# Fitting a Minibinder to a DUF7793 Domain

A tryptophan in a loop marks this site on a DUF7793 domain-containing protein from Flavobacteriaceae. Nearby, helices present nonpolar side chains bordered by lysines and an arginine. An 83-residue minibinder was varied against this surface, and each design was compared with its parent, the best design up to that point. Structures and binding changes alike came from computation, and none was measured.

Target sequence: MNGIGHTKHAKFWIKNEILHCTYNEIKLLDLATAQSIVRDRLQFQQEVSYPVFCDIRNVMSWEKAARDYLAKNGSVLAKAVAIYDDRHIAEVMSKFYLNKNKPLVPSKLFNNYYEAIEFLNQFL

Starting binder: QTLIERIEELRRFFGLDNLQDEEDEEDAEELYLILAEVEGPDTIEAQIAEIEEALEELEDEDSRAARVERRALRRRLRQLRRQ

Predicted structure:
Amino acid sequence: MNGIGHTKHAKFWIKNEILHCTYNEIKLLDLATAQSIVRDRLQFQQEVSYPVFCDIRNVMSWEKAARDYLAKNGSVLAKAVAIYDDRHIAEVMSKFYLNKNKPLVPSKLFNNYYEAIEFLNQFL
Amino acid sequence: QTLIERIEELRRFFGLDNLQDEEDEEDAEELYLILAEVEGPDTIEAQIAEIEEALEELEDEDSRAARVERRALRRRLRQLRRQ
Repeated sequence: MNGIGHTKHAKFWIKNEILHCTYNEIKLLDLATAQSIVRDRLQFQQEVSYPVFCDIRNVMSWEKAARDYLAKNGSVLAKAVAIYDDRHIAEVMSKFYLNKNKPLVPSKLFNNYYEAIEFLNQFL
Repeated sequence: QTLIERIEELRRFFGLDNLQDEEDEEDAEELYLILAEVEGPDTIEAQIAEIEEALEELEDEDSRAARVERRALRRRLRQLRRQ
């Protein structure tokens, strides 16, 4: 599968055995949207696990229920997760994530694409 | 951009405009404490002054959001004054 999977809320593609996911422009990411994105990612993956790169720069705000859903369910078929956001808020998000969550797989937030890929390469 | 304005942007991003329960308030307090810690001016004295100015701005606000903001900022102020 060499093409890009376009869905209502995200784009998916595989490059160098890493699943890339870029969220579309979303003003408020609610629970239903989070559920849709996970469902579409799993359908795109065709039961194959990958390290996952997740670009969230186009999301303007998050409903708490959506954040909670993704913390519990967002790592299915993921060997590791790198969340990418280079906006000013990313440092606060990173520290809050580390304080709040116990991720089910190795997970980390990055503001640099190449550092995110370097992290994910450890889990191929 | 003032500290209060940065707090408001953070609240909107994390979906915390409507604090509905104790967990929401705890999340907001944690976020505001982190923000004050990572985005403060270079010196302890300047960090204290920024927080004191923000608390003064919040003095007459009686919303649940303002109470959480004041609680987080007072906690940070206590940390700074111990140094």

In the starting model, Phe13 and Phe14 of the binder's first helix lay against target Trp62, Arg67 and Met93, among others. The binder's second helix ran across target Val92 and Phe96, and its acidic side chains paired with target Lys64 and Lys100.

## 1. G15N

The G15N variant was predicted to bind more tightly than its parent. Gly15, in the binder loop after helix 1, had formed a backbone hydrogen bond with target Trp62. Asn15 instead rested on target Leu28, while binder Arg12 and Phe13 gained backbone hydrogen bonds to target Ser61. A better fit along the target's loop may have outweighed lost contacts with target Met60 and Asn99. The swap was kept.

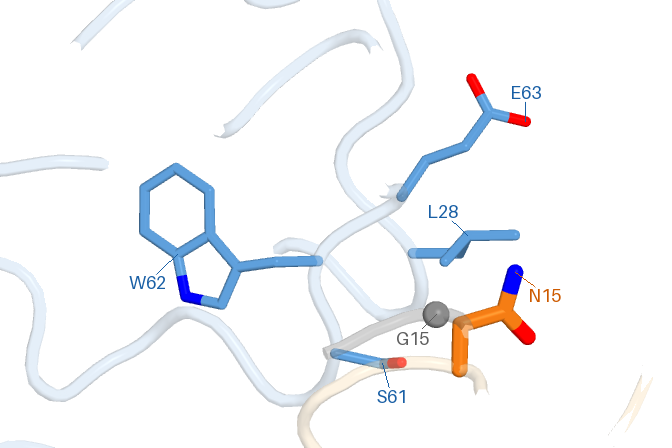
G15N near target Leu28, Ser61 and Trp62, with the old side chain gray, the new one orange and target residues blue. In every panel, a dashed line is a polar contact in that particular model; the discussion ignores those that don't recur across predictions.

## 2. L31I

The computed effect of L31I on binding was neutral. At this position in binder helix 2, leucine and isoleucine both touched target Phe96, as suits two nonpolar residues of equal size. A new salt bridge between binder Asp24 and target Lys64 brought no evident benefit, and the parent stood.

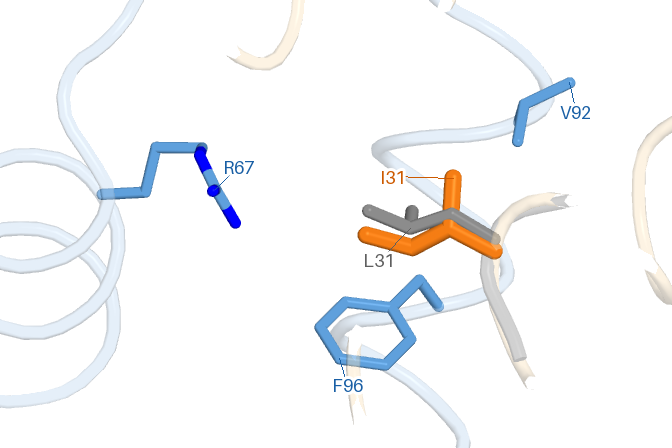
L31I with target Arg67, Val92 and Phe96.

## 3. R6Y

R6Y had essentially no effect on predicted binding. Arg6 in binder helix 1 had made no lasting contact, whereas tyrosine reached target His88. Binder Glu39 stopped packing against that histidine, however, and binder Val38 left target Glu91, so gain and loss may have cancelled. The parent was retained.

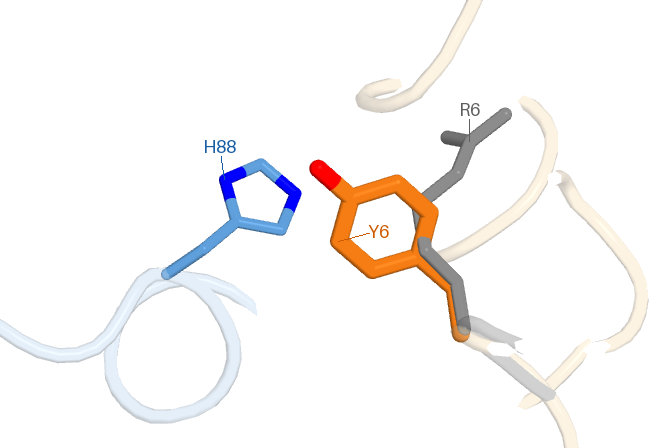
R6Y beside target His88.

## 4. D17E

Modelling placed D17E below the parent. Neither acid at this binder loop position held on to the target, and the only contact lost was a like-charge approach between binder Asp27 and target Asp68. The contacts did not explain the decline, and the swap was dropped.

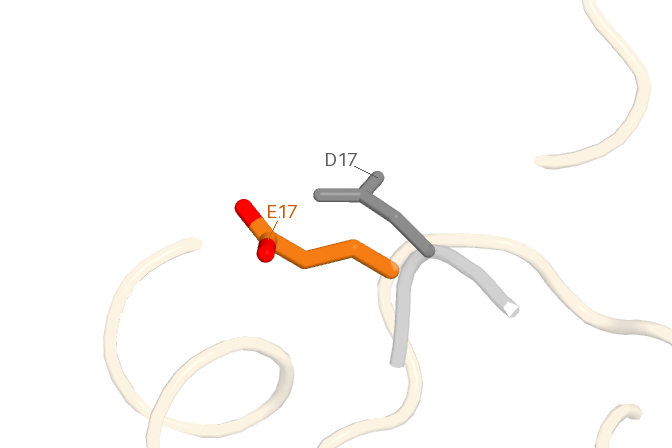
D17E, with no target residue near enough to draw.

## 5. F13I

With F13I, predicted binding got worse. Phe13 in binder helix 1 had lain against target Trp62, Ile89 and Met93. Isoleucine preserved the backbone hydrogen bonds but, of those three residues, packed only against Ile89. A short, branched side chain probably could not span the surface that the flat ring had covered. Phenylalanine stayed.

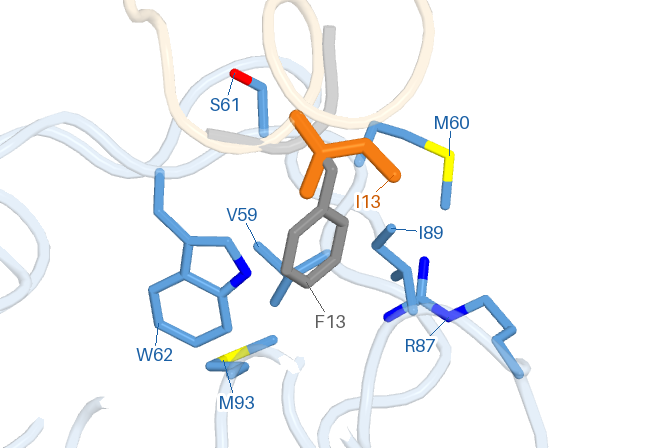
F13I among target Ser61, Trp62, Ile89 and Met93.

## 6. D21N

There was reason to expect that D21N made binding neither stronger nor weaker. This binder loop residue had no persistent partner on the target, with or without its charge. The swap was not adopted.

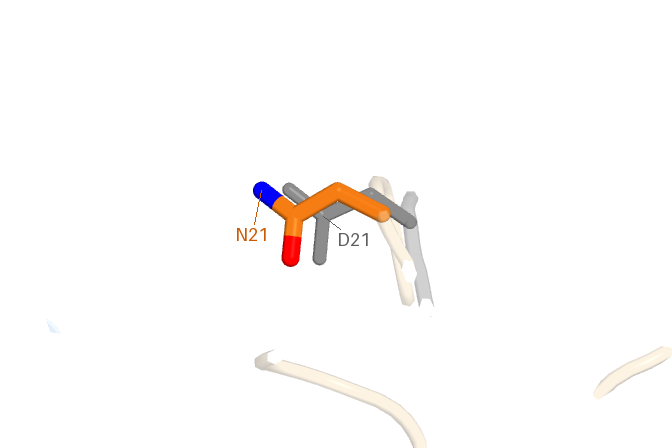
D21N, with no target residue within drawing range.

## 7. F13I/L31V/I34E/E39D

The F13I/L31V/I34E/E39D variant was predicted to bind far less tightly than the parent. Binder Ile13 again lacked the packing against target Trp62 and Met93. In binder helix 2, Val31 still reached target Phe96, but Glu34 lost that contact and set a charge beside nonpolar target Val92. The shorter binder Asp39 let go of target His88. Several losses probably added up, and the design was discarded.

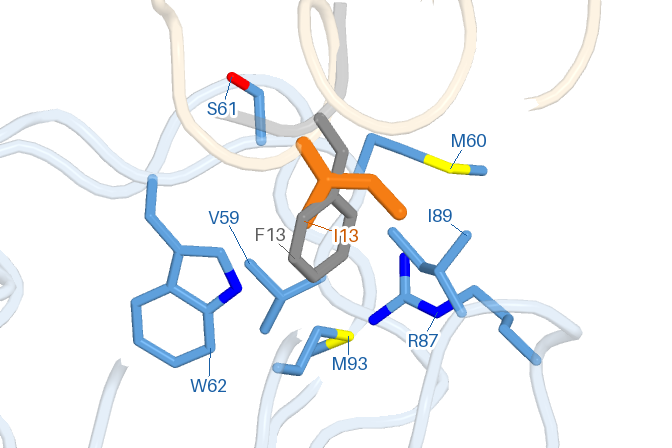
The F13I swap of this design, with target Trp62, Ile89 and Met93.

## 8. R6Y/L10A

The computed effect of R6Y/L10A was an improvement. In binder helix 1, Leu10 had contacted target Ile89 and Val92, whereas alanine only grazed Ile89. Binder Tyr6, like the arginine before it, made no stable contact.

Because R6Y alone had been neutral on the same parent, the gain pointed to L10A, at least alongside the tyrosine. A smaller side chain may have let the helix settle more comfortably, although no new contact showed this. Both swaps were carried forward.

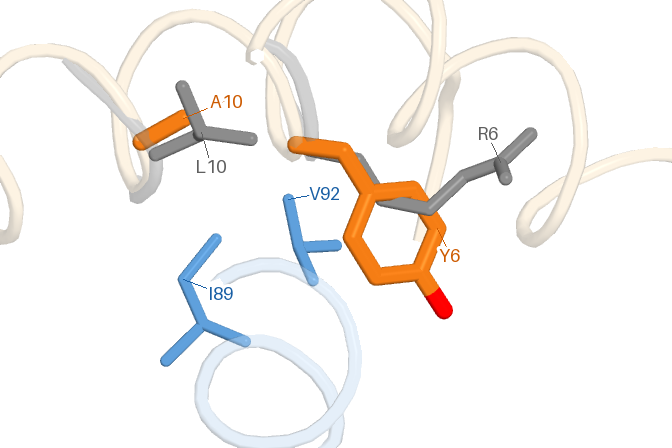
R6Y/L10A with target Ile89 and Val92.

## 9. F13P/F14L

F13P/F14L greatly weakened predicted binding. In binder helix 1, Pro13 no longer packed against target Trp62 or Ile89, and Leu14 traded target Ile89, Val92 and Met93 for Phe96. Removing both rings presumably left the nonpolar patch poorly covered, and proline, which lacks an amide hydrogen, may also have strained the helix. Neither swap was kept.

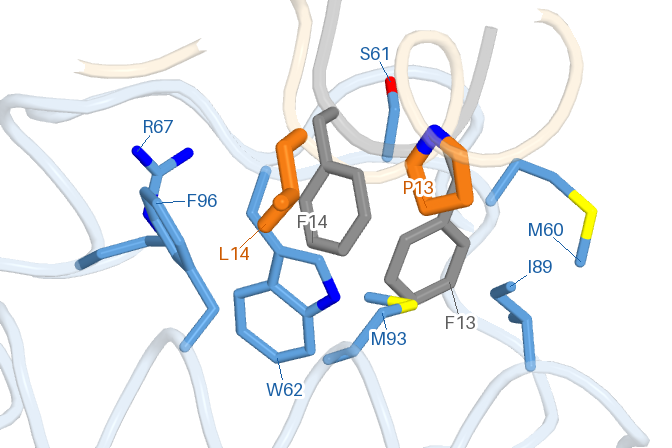
F13P/F14L with target Trp62, Arg67, Ile89, Met93 and Phe96.

## 10. E9Y/F13Y

Modelling placed E9Y/F13Y level with the parent. In binder helix 1, Tyr9 leaned on target Ile89, which glutamate had only brushed. Binder Tyr13 retained the ring's contacts, reached target Met60 and added a hydrogen bond to target Trp62, but the backbone bonds to target Ser61 disappeared. Another six-membered aromatic ring thus seemed acceptable here. The parent remained.

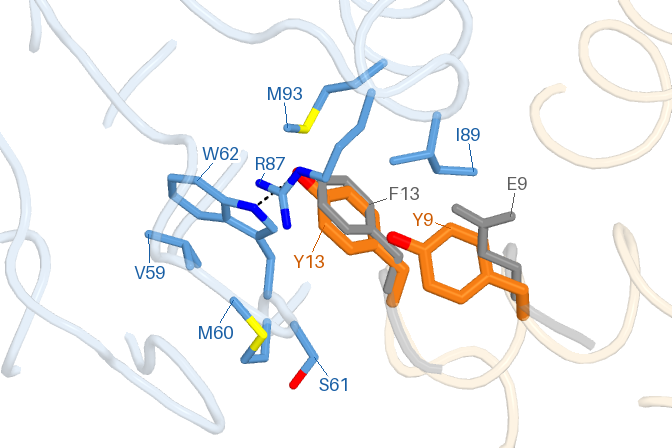
E9Y/F13Y with target Met60, Ser61, Trp62, Ile89 and Met93.

## 11. D21T

With D21T, predicted binding stayed where it was. Threonine, like aspartate and asparagine, found nothing to hold on the target, suggesting that this binder loop position tolerated various small polar residues. The swap was set aside.

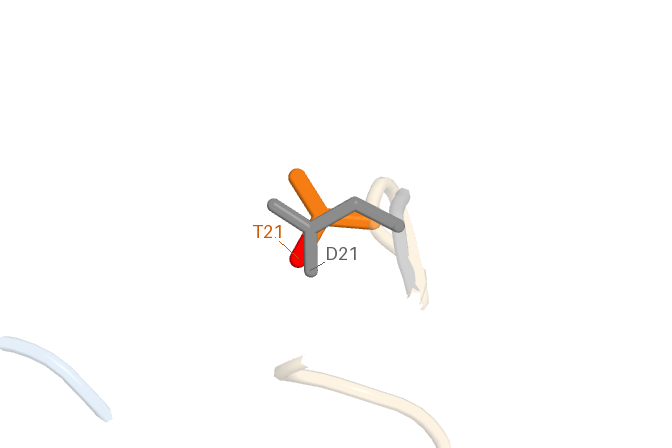
D21T, with no target residue close enough to appear.

## 12. D24Y

There was reason to expect that D24Y made binding much weaker. Asp24 in binder helix 2 had only skimmed target Lys64, and tyrosine made no lasting contact. Farther away, binder Phe13 and Phe14 both lost target Ile89, and Phe14 exchanged target Val92 for Phe96. The bulky ring may have shifted how the binder sat, and the design was rejected.

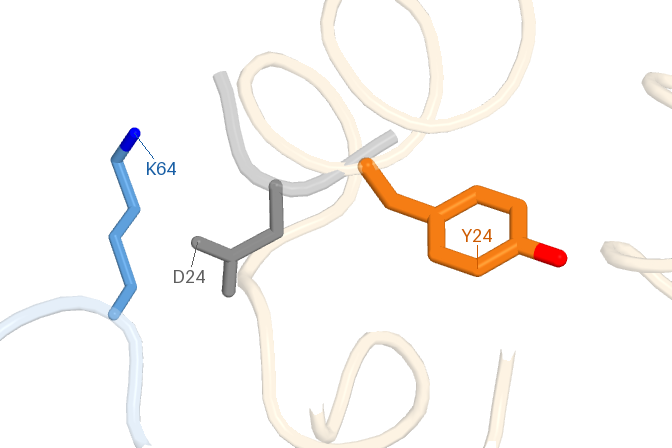
D24Y near target Lys64.

## 13. L31I/E39F/G40A/I51V

The L31I/E39F/G40A/I51V variant was predicted to bind more tightly than the parent. In binder helix 2, Glu39 had scarcely reached target His88, whereas Phe39 lay against both His88 and target Val92. Binder Ile31 kept the contact with target Phe96. Neither Ala40, in a binder loop, nor Val51, in binder helix 3, engaged the target.

The added nonpolar coverage made E39F the likeliest contributor, especially as L31I had earlier been neutral, but no design isolated it. All four swaps passed into the new parent.

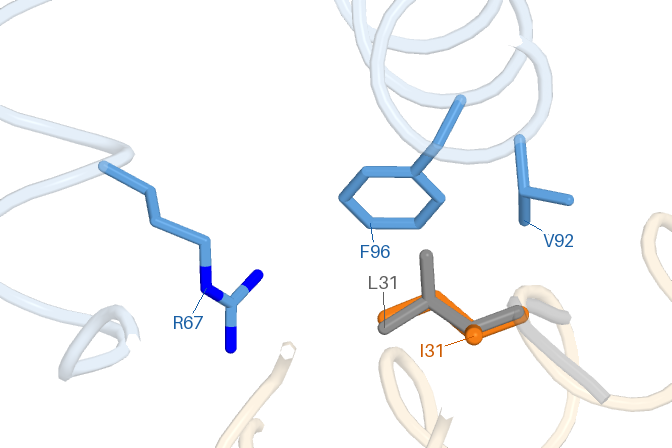
The L31I swap of this design, with target Arg67, Val92 and Phe96.

## 14. F14W

The computed effect of F14W was a large reduction in binding. Tryptophan in binder helix 1 met the same target residues as phenylalanine had, namely Arg67, Ile89, Val92 and Met93, so the contacts offered no explanation. The larger indole may have crowded a space that suited a single ring. Phenylalanine was retained.

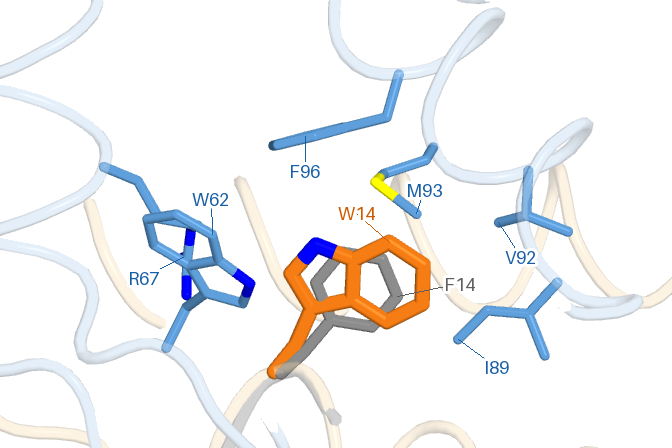
F14W among target Trp62, Arg67, Ile89, Val92, Met93 and Phe96.

## 15. D24Q

D24Q had no appreciable effect on predicted binding. Glutamine in binder helix 2 rested against target Lys64, as aspartate did in this parent. The charge therefore seemed dispensable, and the earlier result with tyrosine more likely reflected bulk or shape. The parent was unchanged.

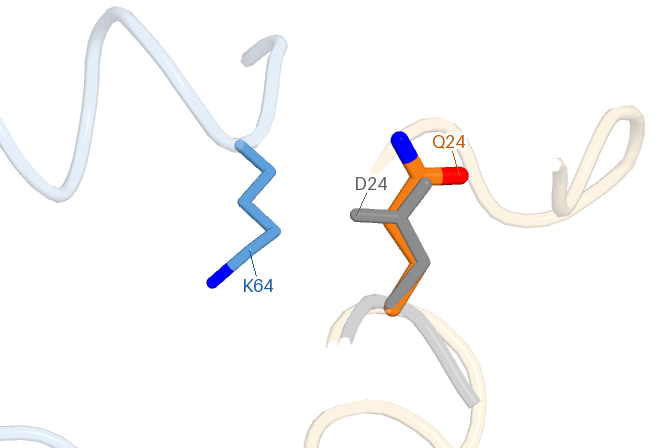
D24Q beside target Lys64.

## 16. F13M/F14V/N15W/I31M

Modelling placed F13M/F14V/N15W/I31M far below the parent. The swaps removed both helix 1 phenylalanines, enlarged the binder loop residue beside target Leu28 and altered a helix 2 contact with target Phe96. No reliable bound arrangement emerged, so new contacts could not be read. Loss of the rings was a plausible but unproven cause, and the design was abandoned.

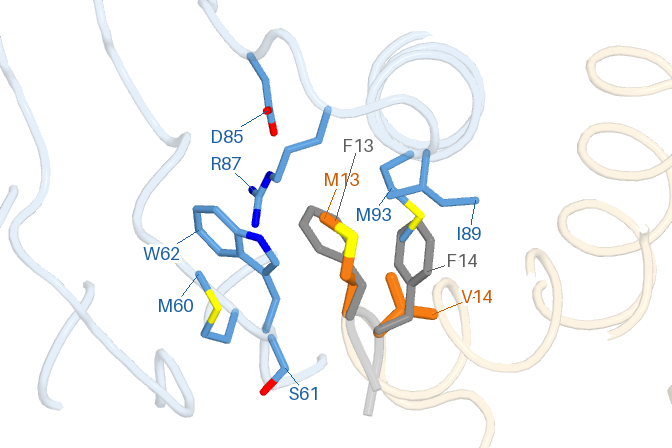
The F13M/F14V swaps of this design, with target Met60, Trp62, Ile89 and Met93.

## 17. I34E/F39D

With I34E/F39D, predicted binding got much worse. In binder helix 2, Glu34 kept target Val92 and Lys95 but lost Phe96, while Asp39 lost target Val92 and hardly reached His88. Carboxylates are costly to strip of water and probably suited this largely nonpolar stretch poorly, although the two effects could not be separated. Neither swap was kept.

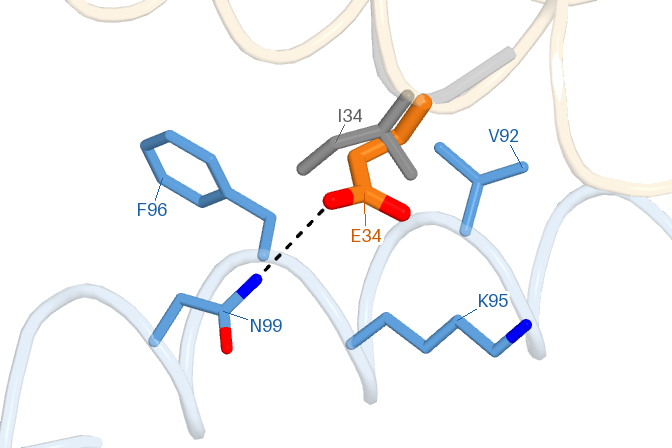
The I34E swap of this design, with target Val92, Lys95, Phe96 and Asn99.

## The resulting binder

The best was design 13, which carried R6Y/L10A/G15N/L31I/E39F/G40A/I51V relative to the start. It was predicted to bind far better than the starting binder, and its interface was modelled with confidence.

Final binder: QTLIEYIEEARRFFNLDNLQDEEDEEDAEEIYLILAEVFAPDTIEAQIAEVEEALEELEDEDSRAARVERRALRRRLRQLRRQ

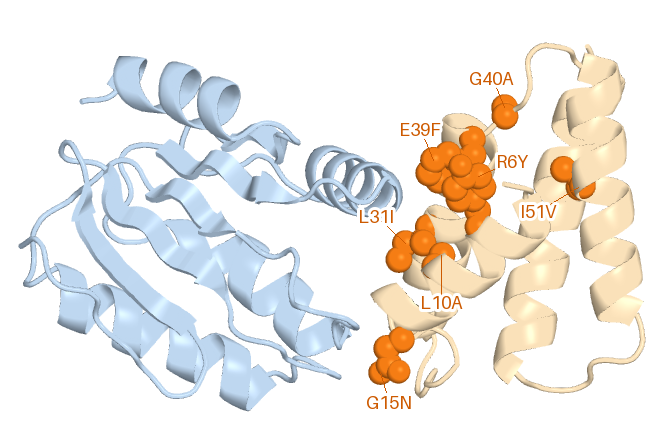
The final complex, with the target pale blue, the binder pale orange and side chains that differ from the start as orange spheres.

## What the target wanted from a binder

The predictions favored aromatic rings at binder positions 13 and 14, covering target Trp62, Arg67, Ile89, Val92 and Met93. Position 13 took phenylalanine or, alongside E9Y, tyrosine, while position 14 fared best with phenylalanine. Nearby, the models preferred a small alanine at binder position 10 and asparagine at 15, against target Leu28.

Along binder helix 2, the favored design placed aliphatic side chains at 31 and 34 against target Phe96, and phenylalanine at 39 against target His88 and Val92. Its salt bridges lay at the polar border, where binder Glu23 and Asp27 paired with target Lys64, and Asp27 also with target Lys100, although neither acid was varied.

The predictions argued against losing the rings at binder positions 13 and 14, enlarging 14 to tryptophan, or putting acids at both 34 and 39. They also disfavored tyrosine at 24 and glutamate at 17, so even positions with little or no target contact could not be assumed free to change.